# Designing a minibinder for a bacterial THUMP domain-containing protein

Target sequence: MRDWNVLITVHEKAYGRVRNLLNEFGPIQRTEFFNVLIMRCSYVDEMLTRLSEKIAADPSILTHLARLIPVTDIFSFQTPEEFQAKAKEIALSFVEKLQGKSFHVRMHRRGFKGKISTVEEERMLNEAILKSLEELGTPGHLNFEDPDAILAVETLGQQAGFSIWTREELNKYPFLKLT

Starting binder sequence: MSEESDYYTPEEIIKYYFYMLIKAIIEEIIDDDDDEFTDGLFEYLSKKLNKNSEKLLRYLQRFMKD

Here is the predicted structure of the unmutated complex.
Amino acid sequence: MRDWNVLITVHEKAYGRVRNLLNEFGPIQRTEFFNVLIMRCSYVDEMLTRLSEKIAADPSILTHLARLIPVTDIFSFQTPEEFQAKAKEIALSFVEKLQGKSFHVRMHRRGFKGKISTVEEERMLNEAILKSLEELGTPGHLNFEDPDAILAVETLGQQAGFSIWTREELNKYPFLKLT
Amino acid sequence: MSEESDYYTPEEIIKYYFYMLIKAIIEEIIDDDDDEFTDGLFEYLSKKLNKNSEKLLRYLQRFMKD
């Protein structure tokens, strides 16, 4: 299992520049997916703050860096069914943060084409969260245009990473590219 | 958006289905490992369809009056 907690995408021909920019935050690896890199970062909140400051000082960084998204929960899976079971368990662990709030799941799938559908998985996870919130007596609702929070799901072959981002964080870190 | 929720307007429901339709089409046609292209195309198409879906809903409502 590859050791990562940050997924990075780069613009065409920008691998070297982005690796050199981000290398201070932890070891970076290439993946089998076009322009997708992974990193292990020990101080994620510090990294997000410092990266935001670097971009403010030099906006041309965004002509090389396409996306950067940390994950807080990661698991491996071998089948779509195993993914669905583990993903549901992790998604439900975020329910307390979503009480009475608007949200939606945003999934980026890499691998399992034709076997895992982002549309189907997002629907399954959204519905599981909504049901759990209703059972708690604190119903939420879906909102795609201006949610209070987004639950991000990033797959990388047989690995899946999860993170949740509030409206404030989404505005503060536009390089998450979740909106 | 689940049909089980009573808090959604018809416009919100239509936008939800357009969102899901766009994502499904992109996923079928475009290579998994080209995140930048797929995200850009999704954003572009979503904006276009959201604007036109409001107009389309207005036209459908006019025809449905009769």
């Amino acid at each position: 299992m590859r050791d990562w907690n940050v997924l990075i995408t780069v613009h065409e021909k920008a691998y070297g520049r982005v690796r050199n920019l981000l290398n201070e935050f932890g070891p970076i690896q290439r993946t089998e997916f076009f322009n997708v890199l992974i990193m292990r970062c020990s101080y994620v909140d510090e990294m997000l703050t410092r990266l935001s400051e670097k971009i403010a000082a030099d906006p041309s960084i965004l002509t090389h860096l396409a996306r950067l998204i940390p994950v807080t929960d990661i698991f491996s899976f071998q089948t779509p069914e195993e993914f669905q079971a583990k993903a549901k368990e992790i998604a439900l662990s975020f329910v307390e943060k979503l009480q009475g709030k608007s949200f939606h799941v945003r999934m980026h799938r890499r691998g399992f084409k034709g076997k895992i559908s982002t549309v189907e998985e997002e629907r399954m996870l959204n519905e599981a969260i909504l049901k759990s919130l209703e059972e708690l007596g604190t119903p939420g609702h879906l909102n795609f245009e201006d949610p209070d929070a987004i639950l991000a799901v990033e797959t990388l072959g047989q690995q899946a990473g999860f993170s949740i981002w509030t409206r404030e964080e989404l505005n503060k870190y536009p390089f998450l590219k979740l909106t | 958006m689940s049909e089980e929720s009573d808090y959604y307007t018809p416009e919100e429901i239509i936008k939800y289905y357009f969102y899901m339709l766009i994502k499904a089409i992109i996923e079928e046609i475009i290579d998994d490992d080209d995140d930048e292209f797929t995200d850009g195309l999704f954003e572009y198409l979503s904006k276009k369809l959201n604007k036109n879906s409001e107009k389309l809903l207005r036209y459908l409502q006019r025809f449905m009056k009769d």

All structures and binding changes here are computer predictions, not laboratory measurements.

## 1. M1L/D32Y/D34E

Binder M1 rests on target L142, binder D32 forms a salt bridge with target R109 and a hydrogen bond to the G111 backbone, and binder D34 has no steady partner. What comes of changing all three loop residues?

The mutant is predicted to bind worse than the starting design, which remains the running best. The model cannot place it reliably. Losing the negative charge beside R109 may matter, but the mutations cannot be judged separately.

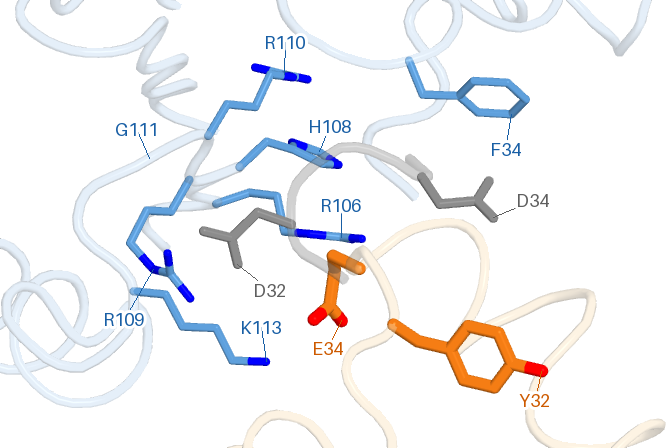
Binder D32Y and D34E near target R109, R110 and G111, with old side chains gray, new ones orange and target residues blue. Dashes in these pictures mark polar contacts in a single prediction; some don't hold up in repeat predictions, and the text doesn't count them.

## 2. D32N

Can asparagine, similar in shape but uncharged, replace binder D32 beside target R109 and G111?

This is expected to hurt, and it is dropped. No dependable bound structure emerges. Asparagine can still form hydrogen bonds, so the missing charge is the likely cause.

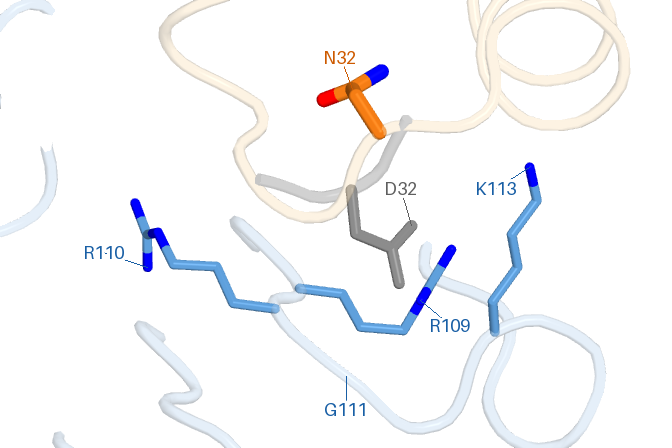
Binder D32N with target R109, G111 and K113.

## 3. M1R/D32E/D33Q

Binder M1 lies against target L142, binder D32 pairs with target R109, and binder D33 grazes target F33 and F34. How do these replacements fare?

Predicted binding is about the same, so the starting design stays. Binder R1 finds no lasting contact, E32 keeps the salt bridge to target R109, and Q33 makes a backbone-to-backbone hydrogen bond with target F34. Position 32 seems to accept either acid.

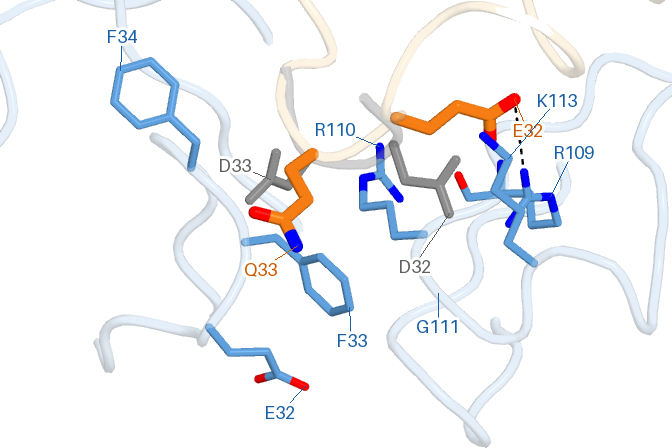
Binder D32E and D33Q with target F33, F34 and R109.

## 4. N50Q

Binder N50, in the second helix, only brushes target E145. Does a longer amide make a difference?

The model sees little change, and the mutation is not kept. Binder Q50 and K15 now both pack against target E145, but that extra contact apparently adds little.

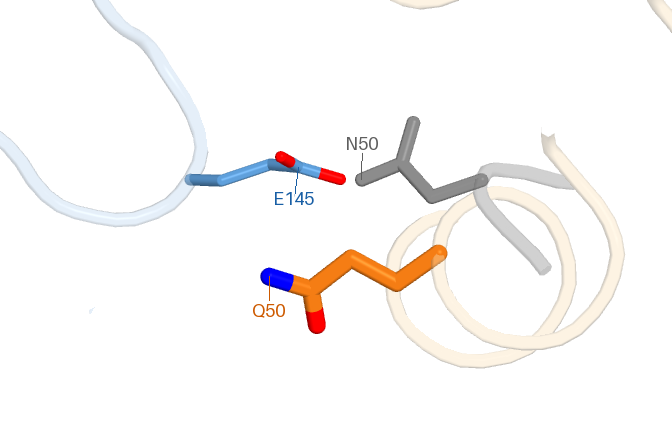
Binder N50Q beside target E145.

## 5. E27L

Binder E27, in the first helix, forms a salt bridge with target R109, packs against S117 and T118, and hydrogen-bonds to T118's backbone and side chain. What does leucine do here?

By the model, the mutant is less likely to bind, and E27 stays. Its position on the target is uncertain. Leucine has neither a charge nor side-chain oxygens, so it probably cannot satisfy this polar site.

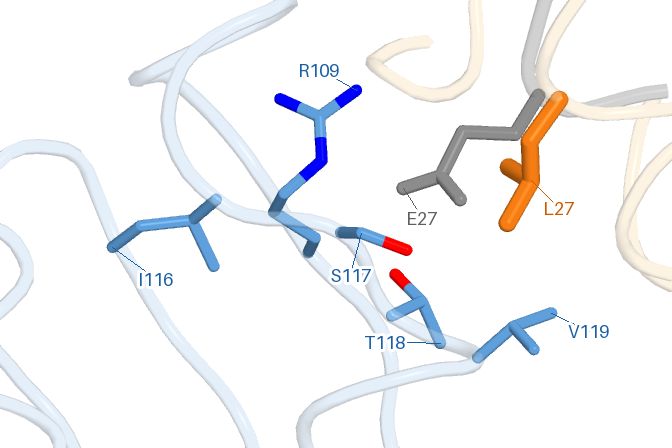
Binder E27L with target R109, S117 and T118.

## 6. Y16N/D33N/F42L

Binder Y16 packs on target F144, binder F42 lies against target R106, and binder D33 skims target F33 and F34. What follows from replacing both rings and neutralizing the acid?

Predicted binding worsens, and the mutant is set aside. The model settles on no convincing complex. Smaller side chains may lose the broad packing that aromatic rings offer, though D33N could also contribute.

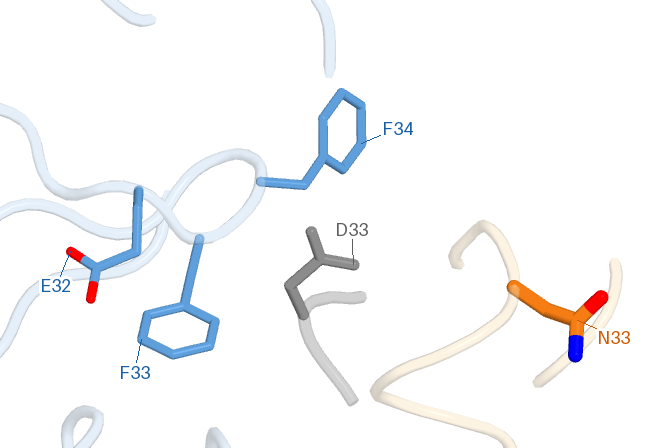
Binder D33N near target E32, F33 and F34.

## 7. D35E

Binder D35, in the second helix, packs on target T9 and forms a salt bridge with R110. Does one more carbon matter?

The mutation is expected to help, and this mutant becomes the running best. Binder E35 pairs with both R67 and R110 of the target, probably thanks to its longer reach. Elsewhere, binder Y7 gains contact with target H141.

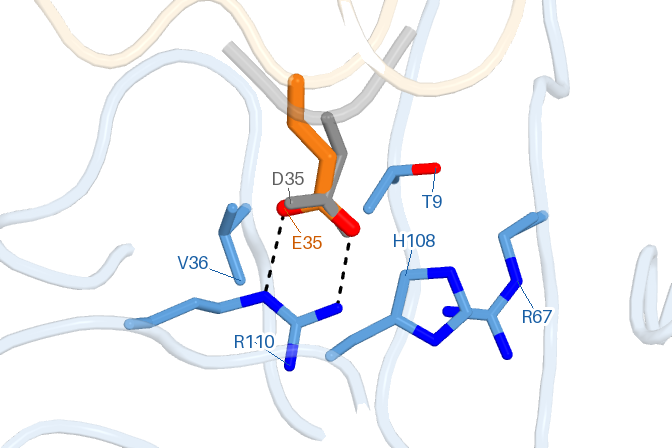
Binder D35E with target T9, R67 and R110.

## 8. D39I

Binder D39, a helical turn further along, makes a salt bridge with target R106 and a hydrogen bond to H108. How does isoleucine compare?

It is predicted to bind far worse and is discarded. No reliable arrangement is found. A branched hydrocarbon can make neither interaction, and probably leaves these polar strand residues without a partner.

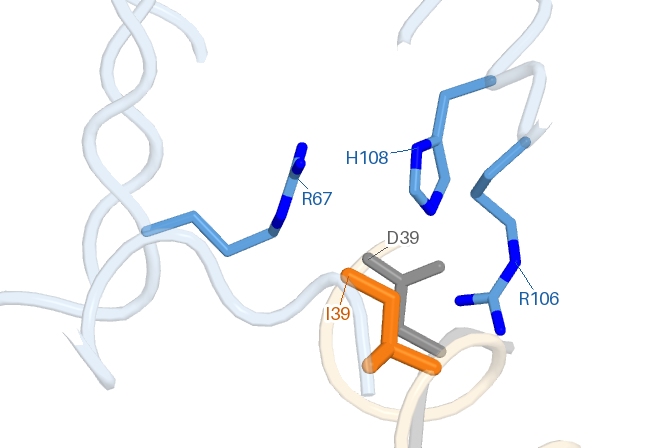
Binder D39I with target R67, R106 and H108.

## 9. E36R

Binder E36, in the second helix, packs against target H11 and hydrogen-bonds to it. What happens when its charge is reversed?

The model makes this mutant much less likely to bind, so the running best stands. It cannot be docked with confidence. A long, positive side chain may be repelled by this arginine-rich face of the target, or may simply not fit.

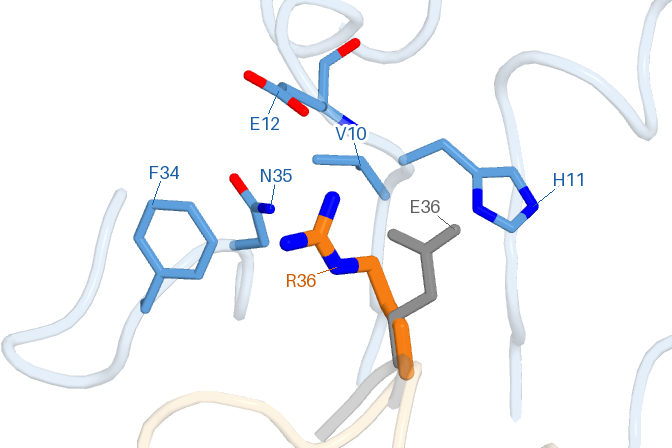
Binder E36R near target V10, H11 and E12.

## 10. N50V

In the running best, binder N50 packs against target E145. What about valine at this position?

Valine is predicted to bind better and is carried forward alongside D35E. Binder V50 touches target F144 as well as E145. Since glutamine made little difference, the gain plausibly comes from a compact, nonpolar group beside the aromatic ring.

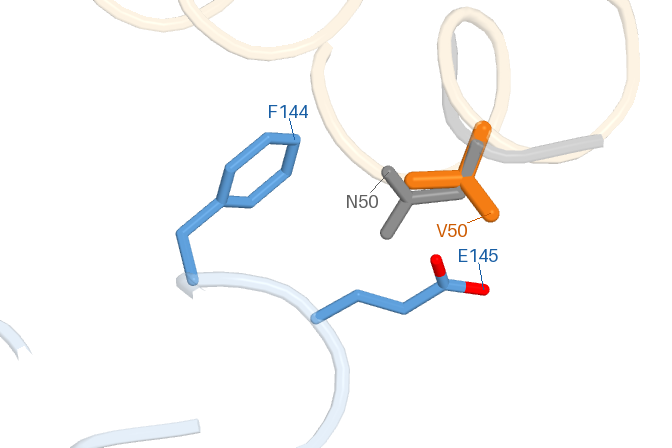
Binder N50V with target F144 and E145.

## 11. E4I/Y8L/D32E

Binder E4 has no steady partner, while binder Y8 packs on target H141 and hydrogen-bonds to the L142 backbone. Binder D32 pairs with target R109 and rests against K113. How does this set of loop mutations do?

It is expected to help, and all three join the running best. Binder I4 lies along the target helix at R123, N126, E127 and L130, while binder L8 packs on target L142. Binder Y7 adds contacts with target E127, L130 and K131. Binder E32 holds no lasting contact, and binder K15 and E27 give up some of theirs.

Nonpolar packing near the binder's N-terminus may outweigh these losses, though no mutation can be credited alone. The salt bridge from position 32 appears dispensable here, so D32N may have suffered from losing negative charge near a positive loop more generally.

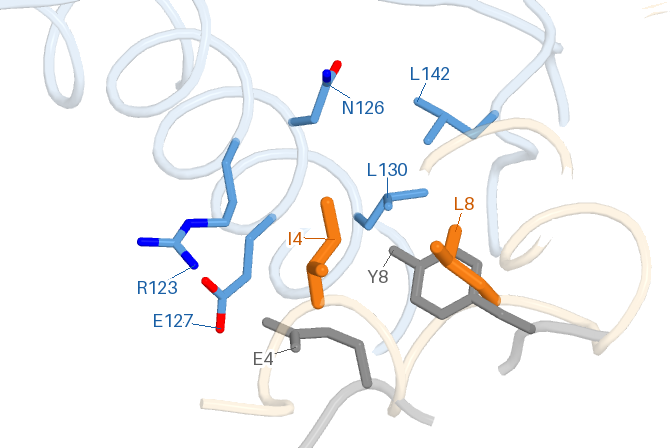
Binder E4I and Y8L with target R123, N126, E127, L130 and L142.

## 12. Y16I/E27Y/V50G

Binder Y16 now packs on target R123, L142 and F144. Binder E27 engages target R109, S117 and T118, and binder V50 touches target E145. What is the effect of replacing them together?

Predicted binding is far worse, and nothing is kept. The model offers no trustworthy complex. Tyrosine removes the charge at 27, isoleucine removes the ring at 16, and glycine may loosen the second helix. Any of these could be responsible.

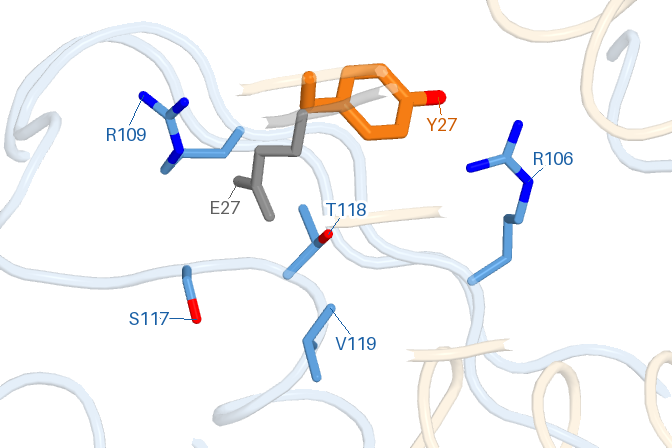
Binder E27Y with target R109, S117 and T118.

## 13. E36V

Binder E36 still packs on target H11 and hydrogen-bonds to it. How does valine fare in its place?

This mutant is more likely to bind, by the model, and becomes the running best. Binder V36 packs on target A66 instead. The hydrogen bond thus seems unnecessary, which suggests that arginine's bulk or positive charge was the trouble with E36R. A small nonpolar side chain appears to suit this spot.

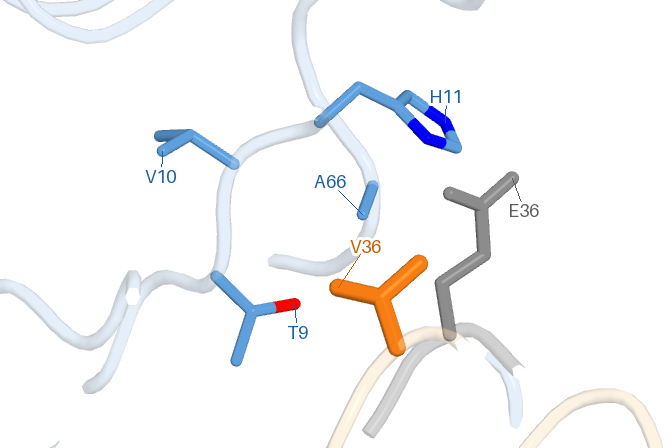
Binder E36V with target T9, H11 and A66.

## 14. D33K/G40E/S46F

Binder D33 grazes target F34, while binder G40 and S46, in the second helix, have no steady partners. What do larger side chains bring?

They are expected to hurt badly and are not adopted. Binder F46 packs on target F144, binder E40 brushes target H11, and binder K33 finds no partner. Binder I4 and K23 gain contacts, but salt bridges vanish between binder D39 and target R106, and between binder D31 and target K113. The mutations may shift the binder enough to break these pairs.

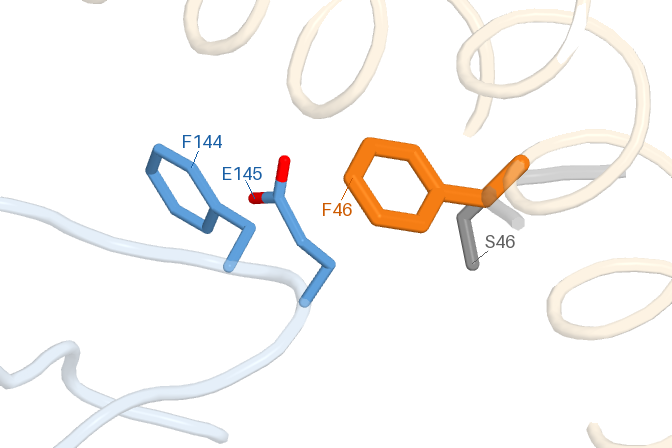
Binder S46F near target F144 and E145.

## 15. E43A/K47R/K51M

These residues of the binder's second helix make only glancing contacts: E43 with target K177 and T179, K47 with T179, and K51 with E145. Does changing them matter?

Predicted binding hardly moves, and the running best stays. Binder A43 still skims target T179, and binder R47 has no steady partner. Binder M51 packs on target E145, while binder V50 loses that contact. This edge of the interface seems tolerant.

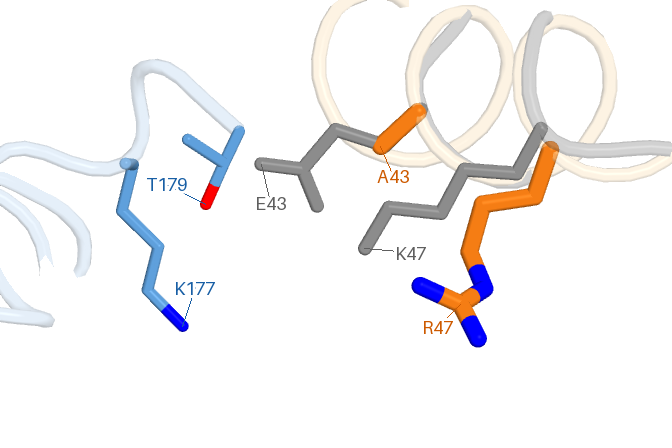
Binder E43A and K47R with target K177 and T179.

## 16. A24V/D34E/E35M

Binder A24 lightly touches target V119, binder D34 has no lasting contact, and binder E35 pairs with target R110. Where does this combination lead?

The mutant is predicted to bind far worse and is dropped. Binder V24 and E34 behave much like their predecessors, while M35 only grazes target H108. Binder D39 loses target R106 and H108, and binder V36 moves from target A66 to N35. Binder E32 regains target R109 and binder I4 reaches target L142, apparently without compensating. Removing the acid at 35 may unseat the helix, although that mutation is not tested alone.

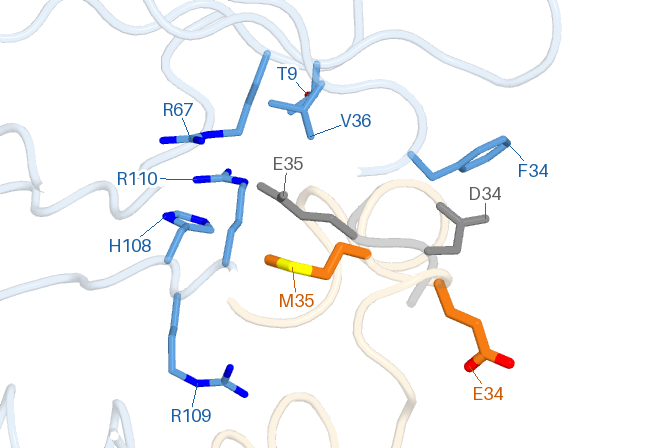
Binder E35M and D34E with target R67, H108 and R110.

## The resulting design

The best design overall carries E4I/Y8L/D32E/D35E/E36V/N50V. It is predicted to bind far better than the starting design, and the model is confident in its interface.

Final binder sequence: MSEISDYLTPEEIIKYYFYMLIKAIIEEIIDEDDEVFTDGLFEYLSKKLVKNSEKLLRYLQRFMKD

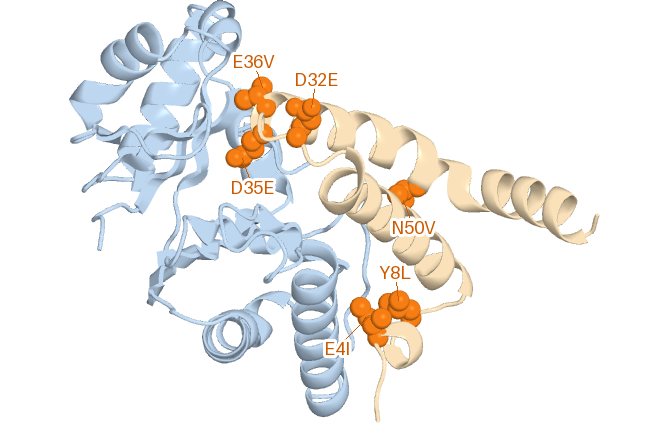
The final complex, with the target pale blue, the binder pale orange and side chains that differ from the start as orange spheres.

## What this target wants

The predictions favor acids facing the target's positive patch. Binder E27 pairs with target R109 and hydrogen-bonds to T118, binder D39 engages target R106 and H108, and binder E35 reaches target R110, with glutamate preferred to aspartate. Either acid seems acceptable at binder position 32.

Around this polar center, the predictions favor nonpolar packing. Valine suits binder position 36, against target A66, and position 50, near target F144 and E145. Binder I4, Y7 and L8 cover the target helix around E127 and L130, plus nearby L142, though the evidence for I4 and L8 comes from a combined mutant. Binder Y16 and Y19 on target F144, and F42 on target R106, look worth keeping aromatic, but none is tested alone.

The predictions argue against nonpolar replacements at binder positions 27 and 39, and probably 35, against neutralizing position 32, and against arginine at 36. Extra contacts at the rim seem to offer little, especially if they cost the salt bridge between binder D39 and target R106.